The target is Exosporium protein C from Cohnella.

Target sequence: MTTLLAYNATVVTPITDGVQINVPQTPAGVGIATVIVNVPNVVPRYVEIRATVGIRGDEGTGQYLFRLFRGTTEIYYSLLGAEAGFEKFYLNTIQKTDGNAAPGPHAYTLSIEKFTPDLSLTVIGPVEISASVYG

Starting minibinder sequence: GMYYPYMKRSGMTVAEMEQFLRDFLEEHRQAIEANKKKDPGLAARLRSFYAYNLRNFFEFLADVARDNQ

Structure prediction before any mutation:
Amino acid sequence: MTTLLAYNATVVTPITDGVQINVPQTPAGVGIATVIVNVPNVVPRYVEIRATVGIRGDEGTGQYLFRLFRGTTEIYYSLLGAEAGFEKFYLNTIQKTDGNAAPGPHAYTLSIEKFTPDLSLTVIGPVEISASVYG
Amino acid sequence: GMYYPYMKRSGMTVAEMEQFLRDFLEEHRQAIEANKKKDPGLAARLRSFYAYNLRNFFEFLADVARDNQ
């Protein structure tokens, strides 16, 4: 039987336009949410990380990327597209199952960066990240 | 800040949470130095994370100070 052992969530903002964070050009990136969860010493153990991030394309068309870190170790990335035209508002969902967390507290940080130089975009919200520990 | 309420819910002591956060920030400093030549992209991202998480750490310390007064 798999049981929820620990849970935490960080709600940066629950609404569109609750924040305004410019998305930097790679190799720079910006952290937009962090959640800490304490992982019990049980076997098996898994951490499910979920995040929701609203963005707006401000100019151009191109690609951007999310990265997820446990501490300073990158454990996930996803590449996405955006434009500033008719379809300029995006609500992105991130999900990662992490089976490699040692017992104890861990901080998970989500970051965003753009790849296409002519693309301009802003994180506007909602922004939320959660971590659920199962075993 | 956001870390202080979790400390209270999780049963961690102030000392335990503070030590974790200091270690977390030190890990960033060490990883930045280790990668600044061989992986400058990673080092750049870690610098921005350090700034972000340092602000959150100071908010935690402020919450601790308020609760102790």

All structures and binding outcomes described here are computed predictions, not measurements.

Round 1 tests S48A, which would probably leave binding about the same. Ser48, in binder helix 3, hydrogen-bonds to the backbone of target Gly29, whereas alanine has no hydroxyl and only grazes Ala28 and Gly29. The salt bridge from binder Arg45 to target Glu113 also disappears, so neither interaction seems essential. The starting design remains the parent sequence.

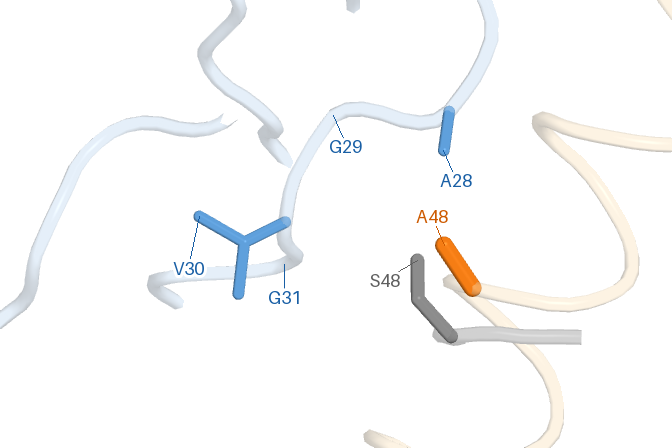
S48A beside target Ala28 and Gly29, with the old side chain in gray, the new one in orange and target residues in blue. Only one of the repeated predictions is pictured each time, with dashes for its possible hydrogen bonds; the description keeps to bonds found in a majority of the models.

In round 2, modelling E27K suggests essentially unchanged binding. Glu27, in binder helix 2, rests against target Thr72 and hydrogen-bonds to it. Lysine makes only marginal contact there, and the binder's Arg45 salt bridge is again lost. Tolerance of the reversal implies that a negative charge is not required here. The mutation is not kept.

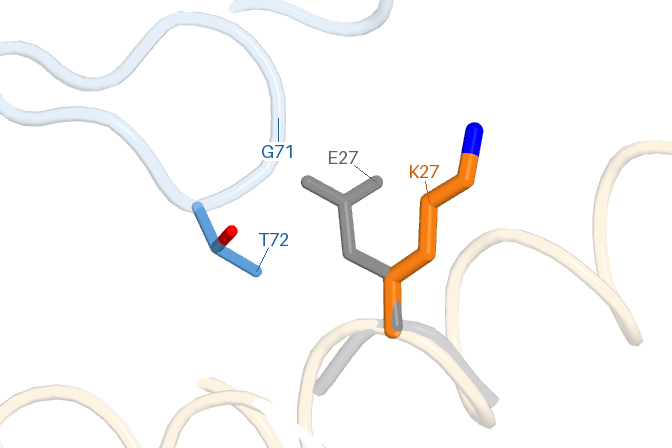
E27K near target Gly71 and Thr72.

Round 3 introduces Y6Q, which is expected to strengthen binding. In binder helix 1, Tyr6 lies against target Asn8, Ile36 and Val37 and bonds to the Asn38 backbone. Gln6 contacts target Asn8 and Val35, makes a backbone hydrogen bond with Asn8, and bonds to Thr10 and the backbones of Ala9 and Ile36. Its amide both donates and accepts hydrogen bonds, which plausibly suits these strands. Binder Met7 also gains contact with target Ile36, and binder Ser10 bonds to target Asn8. Y6Q joins the parent sequence.

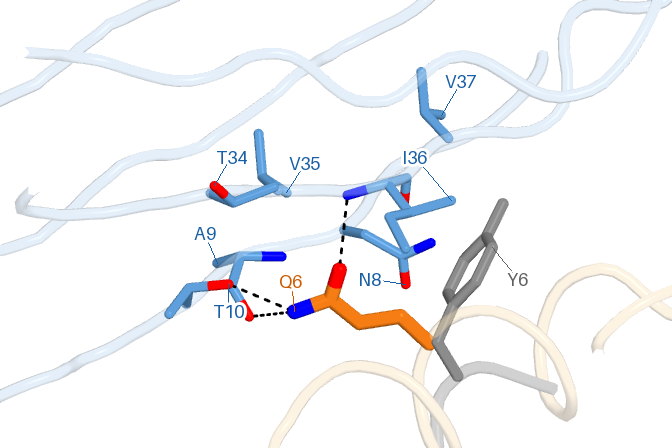
Y6Q among target Asn8, Ala9, Thr10, Val35 and Ile36.

For H28R, in round 4, the prediction is no real difference. His28 in binder helix 2 sits against target Thr72, while the longer arginine hydrogen-bonds to Thr109 and the Gly71 backbone. Among other shifts, binder Glu27 loses a bond to target Thr72 and binder Met7 leaves target Ile36, so gains and losses may cancel. The parent sequence is retained.

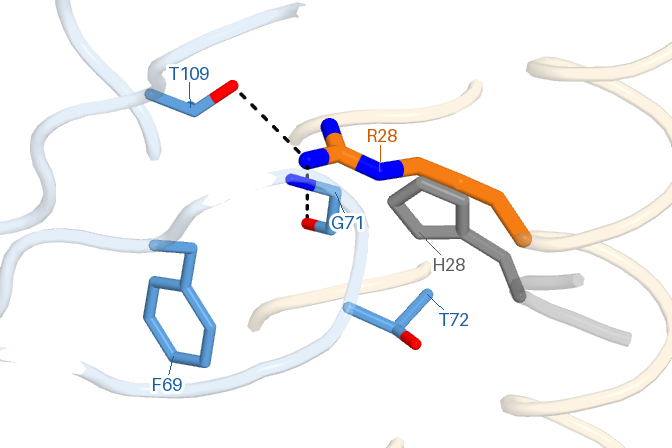
H28R with target Gly71, Thr72 and Thr109.

With F20L/R45E, in round 5, binding would probably be compromised. Phe20 in binder helix 2 covers target Ile36, Pro105, His106 and Ala107, and the smaller leucine loses His106 and Ala107. In helix 3, Glu45 pairs with target Arg67 instead of Glu113 but now lies near the like charge of Glu113, trading one repulsion for another. Either mutation could be responsible, and neither is kept.

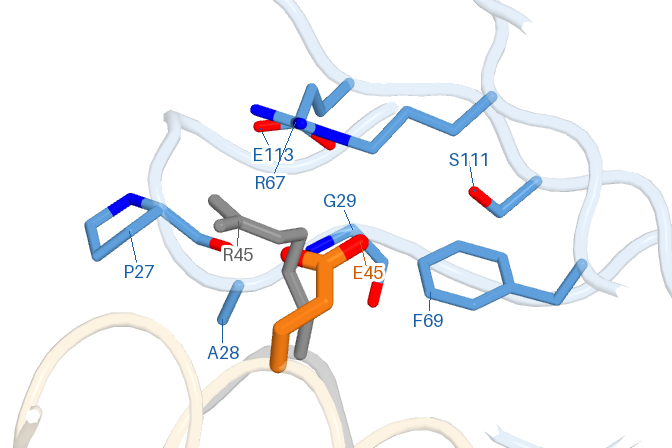
R45E near target Pro27, Arg67 and Glu113.

Evaluation of F20D/E27D in round 6 suggests far poorer predicted binding. The variant cannot be placed reliably on the target, so its contacts are unknown. Replacing binder Phe20 with aspartate would put a charge on a largely nonpolar patch, a likely cause, although shortening binder Glu27 could also disturb its bonds to target Thr72. Both mutations are discarded.

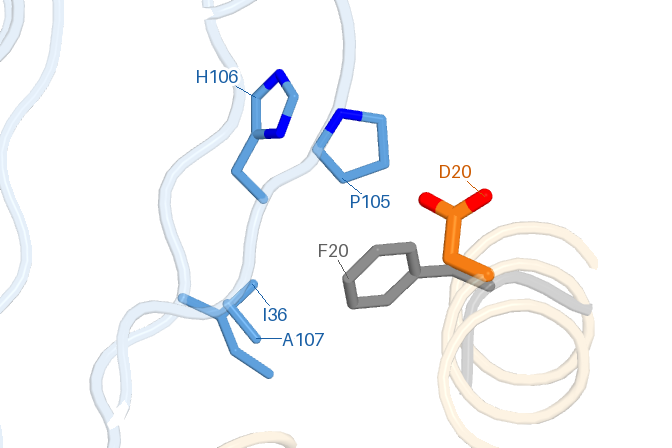
F20D laid onto the parent's pose, with target Ile36, Pro105, His106 and Ala107.

Round 7 combines H28F/S48R, which is expected to weaken binding. Binder Phe28 touches target Thr72 as histidine does, though without the polar ring nitrogens. Binder Arg48 meets target Gly29 but lacks serine's bond to its backbone. Since S48A loses that bond without evident cost, arginine's bulk or charge, or the change at position 28, is a likelier cause. The pair is dropped.

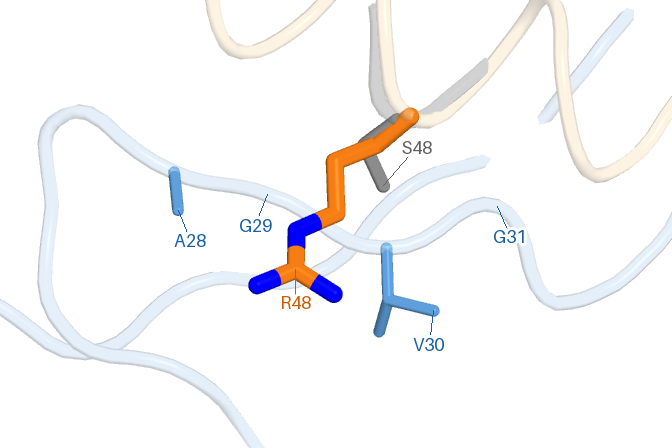
S48R alongside target Ala28 through Gly31.

For Q6W, in round 8, the prediction is weaker binding. Tryptophan contacts target Asn8, Ile36 and Val37 and still bonds to the Ile36 backbone, but glutamine's bonds to Asn8, Ala9 and Thr10 are gone. Binder Met7, Ser10 and Met12 lose contacts too. A large ring apparently cannot replace the polar network, and Gln6 stays.

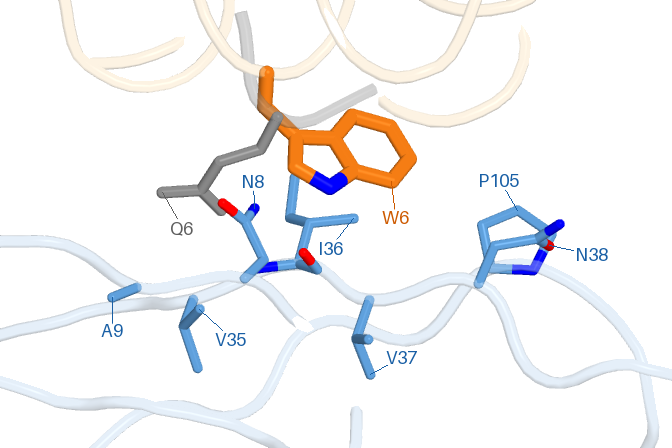
Q6W against target Asn8, Ile36 and Val37.

Making F20R, in round 9, would probably compromise binding severely. No dependable bound arrangement emerges, leaving no new contacts to inspect. This mutation isolates binder position 20 and supports the inference that the patch around target Ile36 and Pro105 prefers a hydrophobic side chain to a charged one. Phe20 is retained.

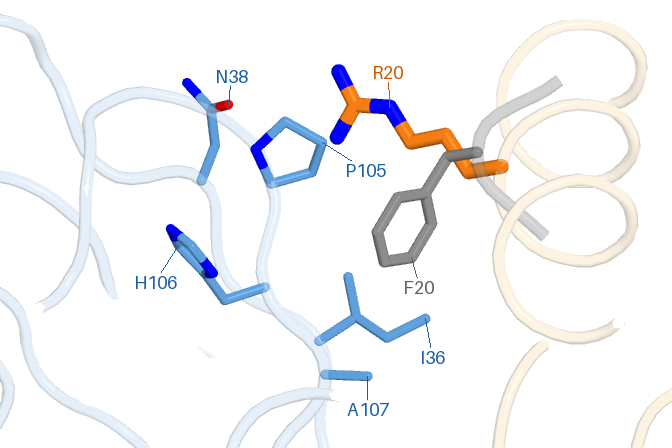
F20R with target Ile36, Pro105, His106 and Ala107.

Modelling Q6V in round 10 suggests poorer binding. Valine preserves the backbone hydrogen bond with target Asn8 and touches Asn8 and Ile36, but its short nonpolar side chain cannot bond to Ala9, Thr10 or Ile36. The supporting contacts of binder Met7 and Ser10 also lapse. Glutamine thus outranks both smaller and larger residues, probably through its reach and its amide, and it stays.

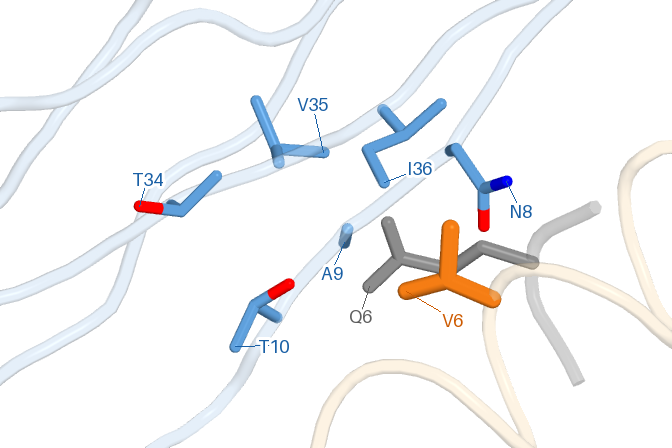
Q6V near target Asn8, Thr10 and Ile36.

Round 11 introduces S10Q/F49L, which is expected to strengthen binding greatly. In binder helix 1, Ser10 bonds only to target Asn8, whereas Gln10 reaches the backbones of Tyr7 and Asn38 with hydrogen bonds and lies along Asn8, Val37 and Asn38. In helix 3, Leu49 keeps the contact with target Phe69 while exchanging Gly31 and Ser111 for Thr109. The wider polar network is a plausible explanation, but leucine may also fit better, and their contributions cannot be separated. Both join Y6Q in the parent sequence.

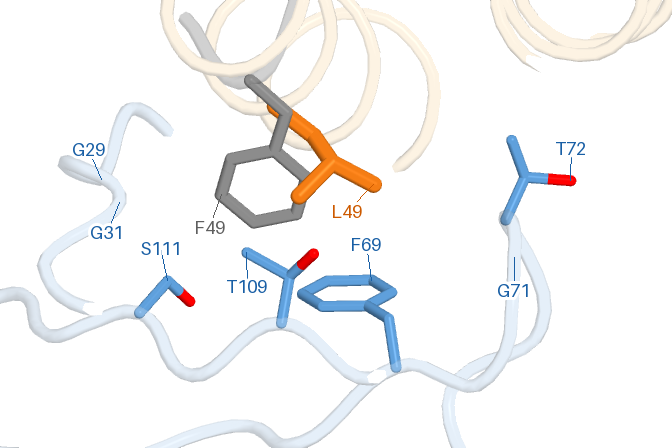
F49L among target Gly31, Phe69, Thr109 and Ser111.

For F20I/Y52N, in round 12, the computed outcome is worse binding. Binder Ile20 retains only target Pro105 from the patch that phenylalanine covers. Tyr52, in binder helix 3, spans target Gly31, Ile32, Ala33 and Thr109 and bonds to the Ala33 backbone, while asparagine reaches only Gly31. Reduced packing at either site could account for the decline, and the pair is rejected.

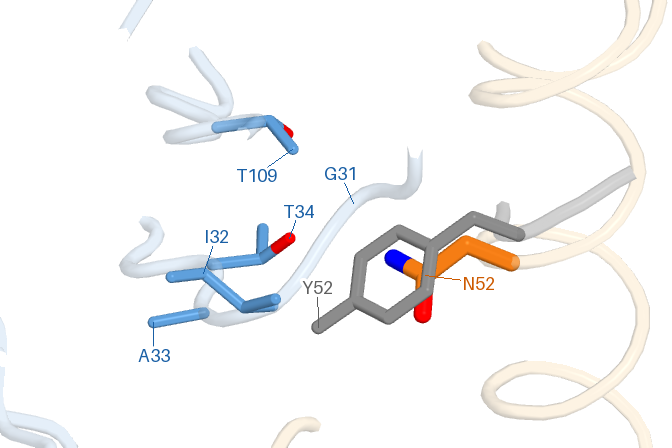
Y52N beside target Gly31, Ile32, Ala33 and Thr109.

With Y52F, in round 13, binding would probably be little affected. Phenylalanine preserves the ring contacts with target Gly31, Ile32, Ala33 and Thr109 but forfeits the bond to the Ala33 backbone. The ring therefore appears to matter more than the hydroxyl. The parent sequence keeps Tyr52.

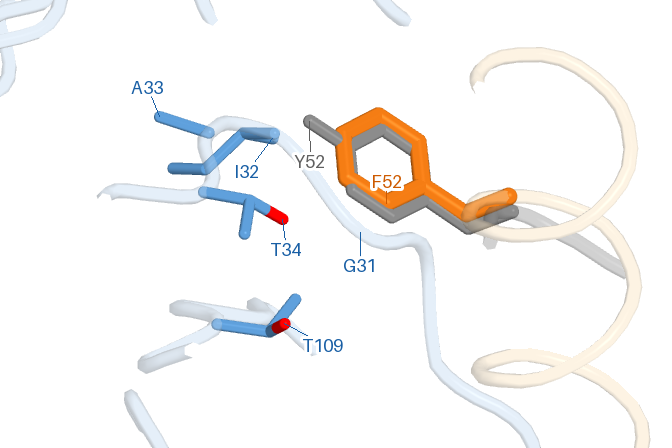
Y52F with target Gly31 through Thr34 and Thr109.

Modelling R9N in round 14 suggests about the same binding. Arg9, in binder helix 1, hydrogen-bonds to target Asn8 and the Ala9 backbone, and asparagine retains only the Asn8 bond. Arginine's length and charge seem dispensable, but the mutation offers no clear gain and is not adopted.

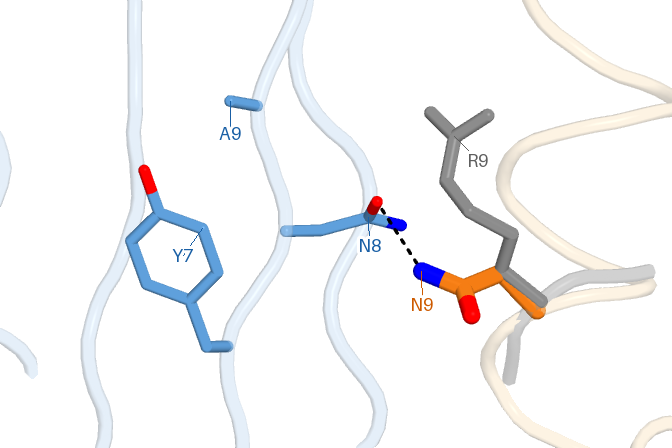
R9N next to target Tyr7, Asn8 and Ala9.

Round 15 tests L49Y, which is expected to weaken binding. Tyrosine maintains contact with target Phe69, loses Thr109, and adds Gly29 and Ser111, including a hydrogen bond to the latter. These contacts do not explain the decline, although the site may accommodate a bulky polar ring less readily than leucine. Binder Leu49 stays.

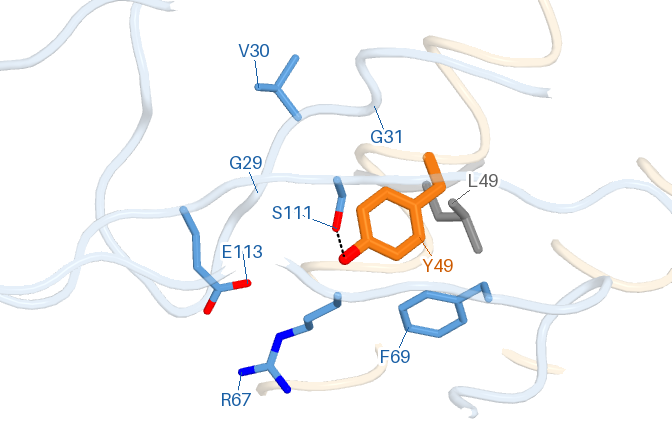
L49Y near target Gly29, Phe69 and Ser111.

For F24Q/N56D, in round 16, the prediction is poorer binding. Phe24 in binder helix 2 rests on target Gly71 and Ala107, which glutamine only skims. In helix 3, Asn56 has a slight contact with target Thr34, and aspartate has no persistent partner. Lost hydrophobic packing is a reasonable explanation, but the added charge may contribute, and some helix 1 contacts also disappear. Neither mutation is carried forward.

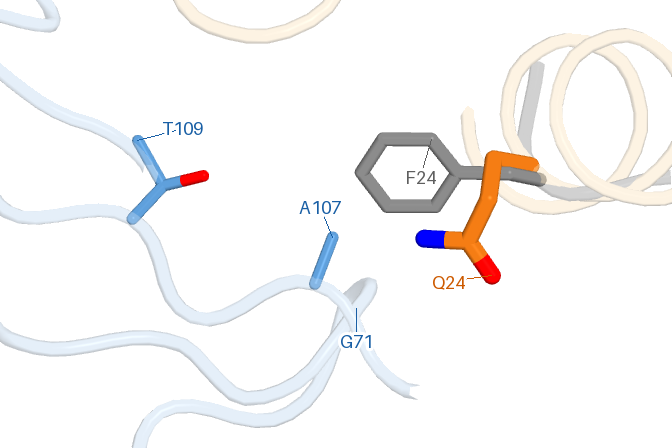
F24Q facing target Gly71, Ala107 and Thr109.

Making R9K, in round 17, would probably leave binding much as it is. Lysine keeps the charge but loses arginine's hydrogen bonds to target Asn8 and Ala9, merely brushing Tyr7 and Asn8. Together with R9N, this implies that those bonds contribute little. The parent sequence is unchanged.

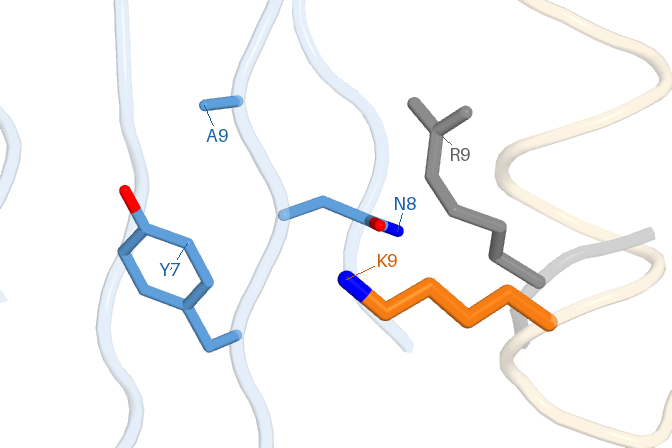
R9K beside target Tyr7, Asn8 and Ala9.

In round 18, modelling N53H suggests better binding. Asn53, in binder helix 3, scarcely reaches target Thr34 and Thr109, whereas histidine both rests against Thr109 and hydrogen-bonds to it. Neighbouring binder Tyr52 gains bonds to target Thr34, although binder Leu49 loses its Thr109 contact. The polar ring plausibly fills space that asparagine leaves open. N53H is kept.

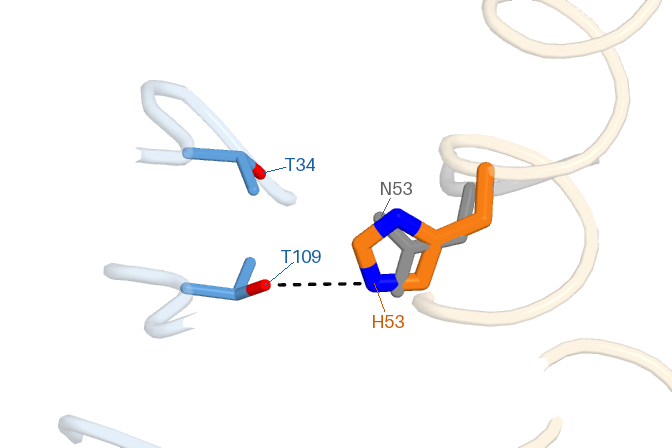
N53H with target Thr34 and Thr109.

The best design overall carries Y6Q/S10Q/F49L/N53H and is predicted to bind far better than the start, with a confidently modelled interface.

Final sequence: GMYYPQMKRQGMTVAEMEQFLRDFLEEHRQAIEANKKKDPGLAARLRSLYAYHLRNFFEFLADVARDNQ

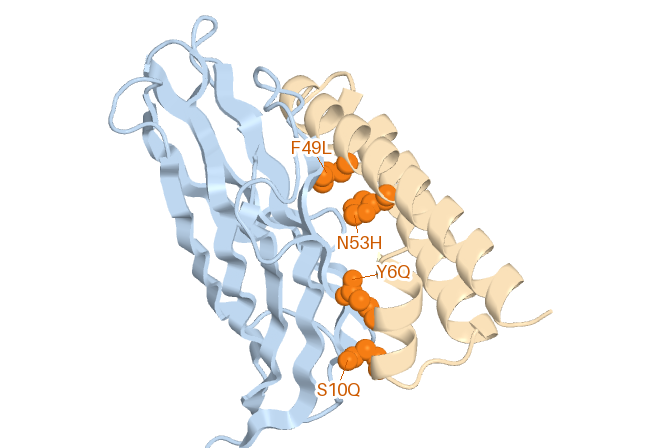
The final complex, with the target in pale blue, the binder in pale orange and the side chains that differ from the start as orange spheres.

The predictions favor a binder that combines hydrogen bonds to the target's strands with hydrophobic packing beside them. In helix 1, they favor glutamine at position 6 over tyrosine, tryptophan or valine, and support Gln10, tested only together with Leu49. Both amides can reach the target backbone. In helix 2, they favor Phe20 over target Ile36, Pro105 and His106 and, less certainly, Phe24 over target Gly71 and Ala107. In helix 3, they favor leucine rather than tyrosine at position 49 against target Phe69, an aromatic ring at 52 along target Gly31 to Ala33, and histidine at 53 against target Thr109.

Binder positions 9, 27, 28 and 48 tolerate the single mutations tried, so a modelled hydrogen bond is not by itself evidence of importance. The clearest thing to avoid is a charge at position 20. Replacing the rings at 20, 24 or 52 with smaller side chains also accompanies weaker predicted binding, though that evidence comes from paired mutations.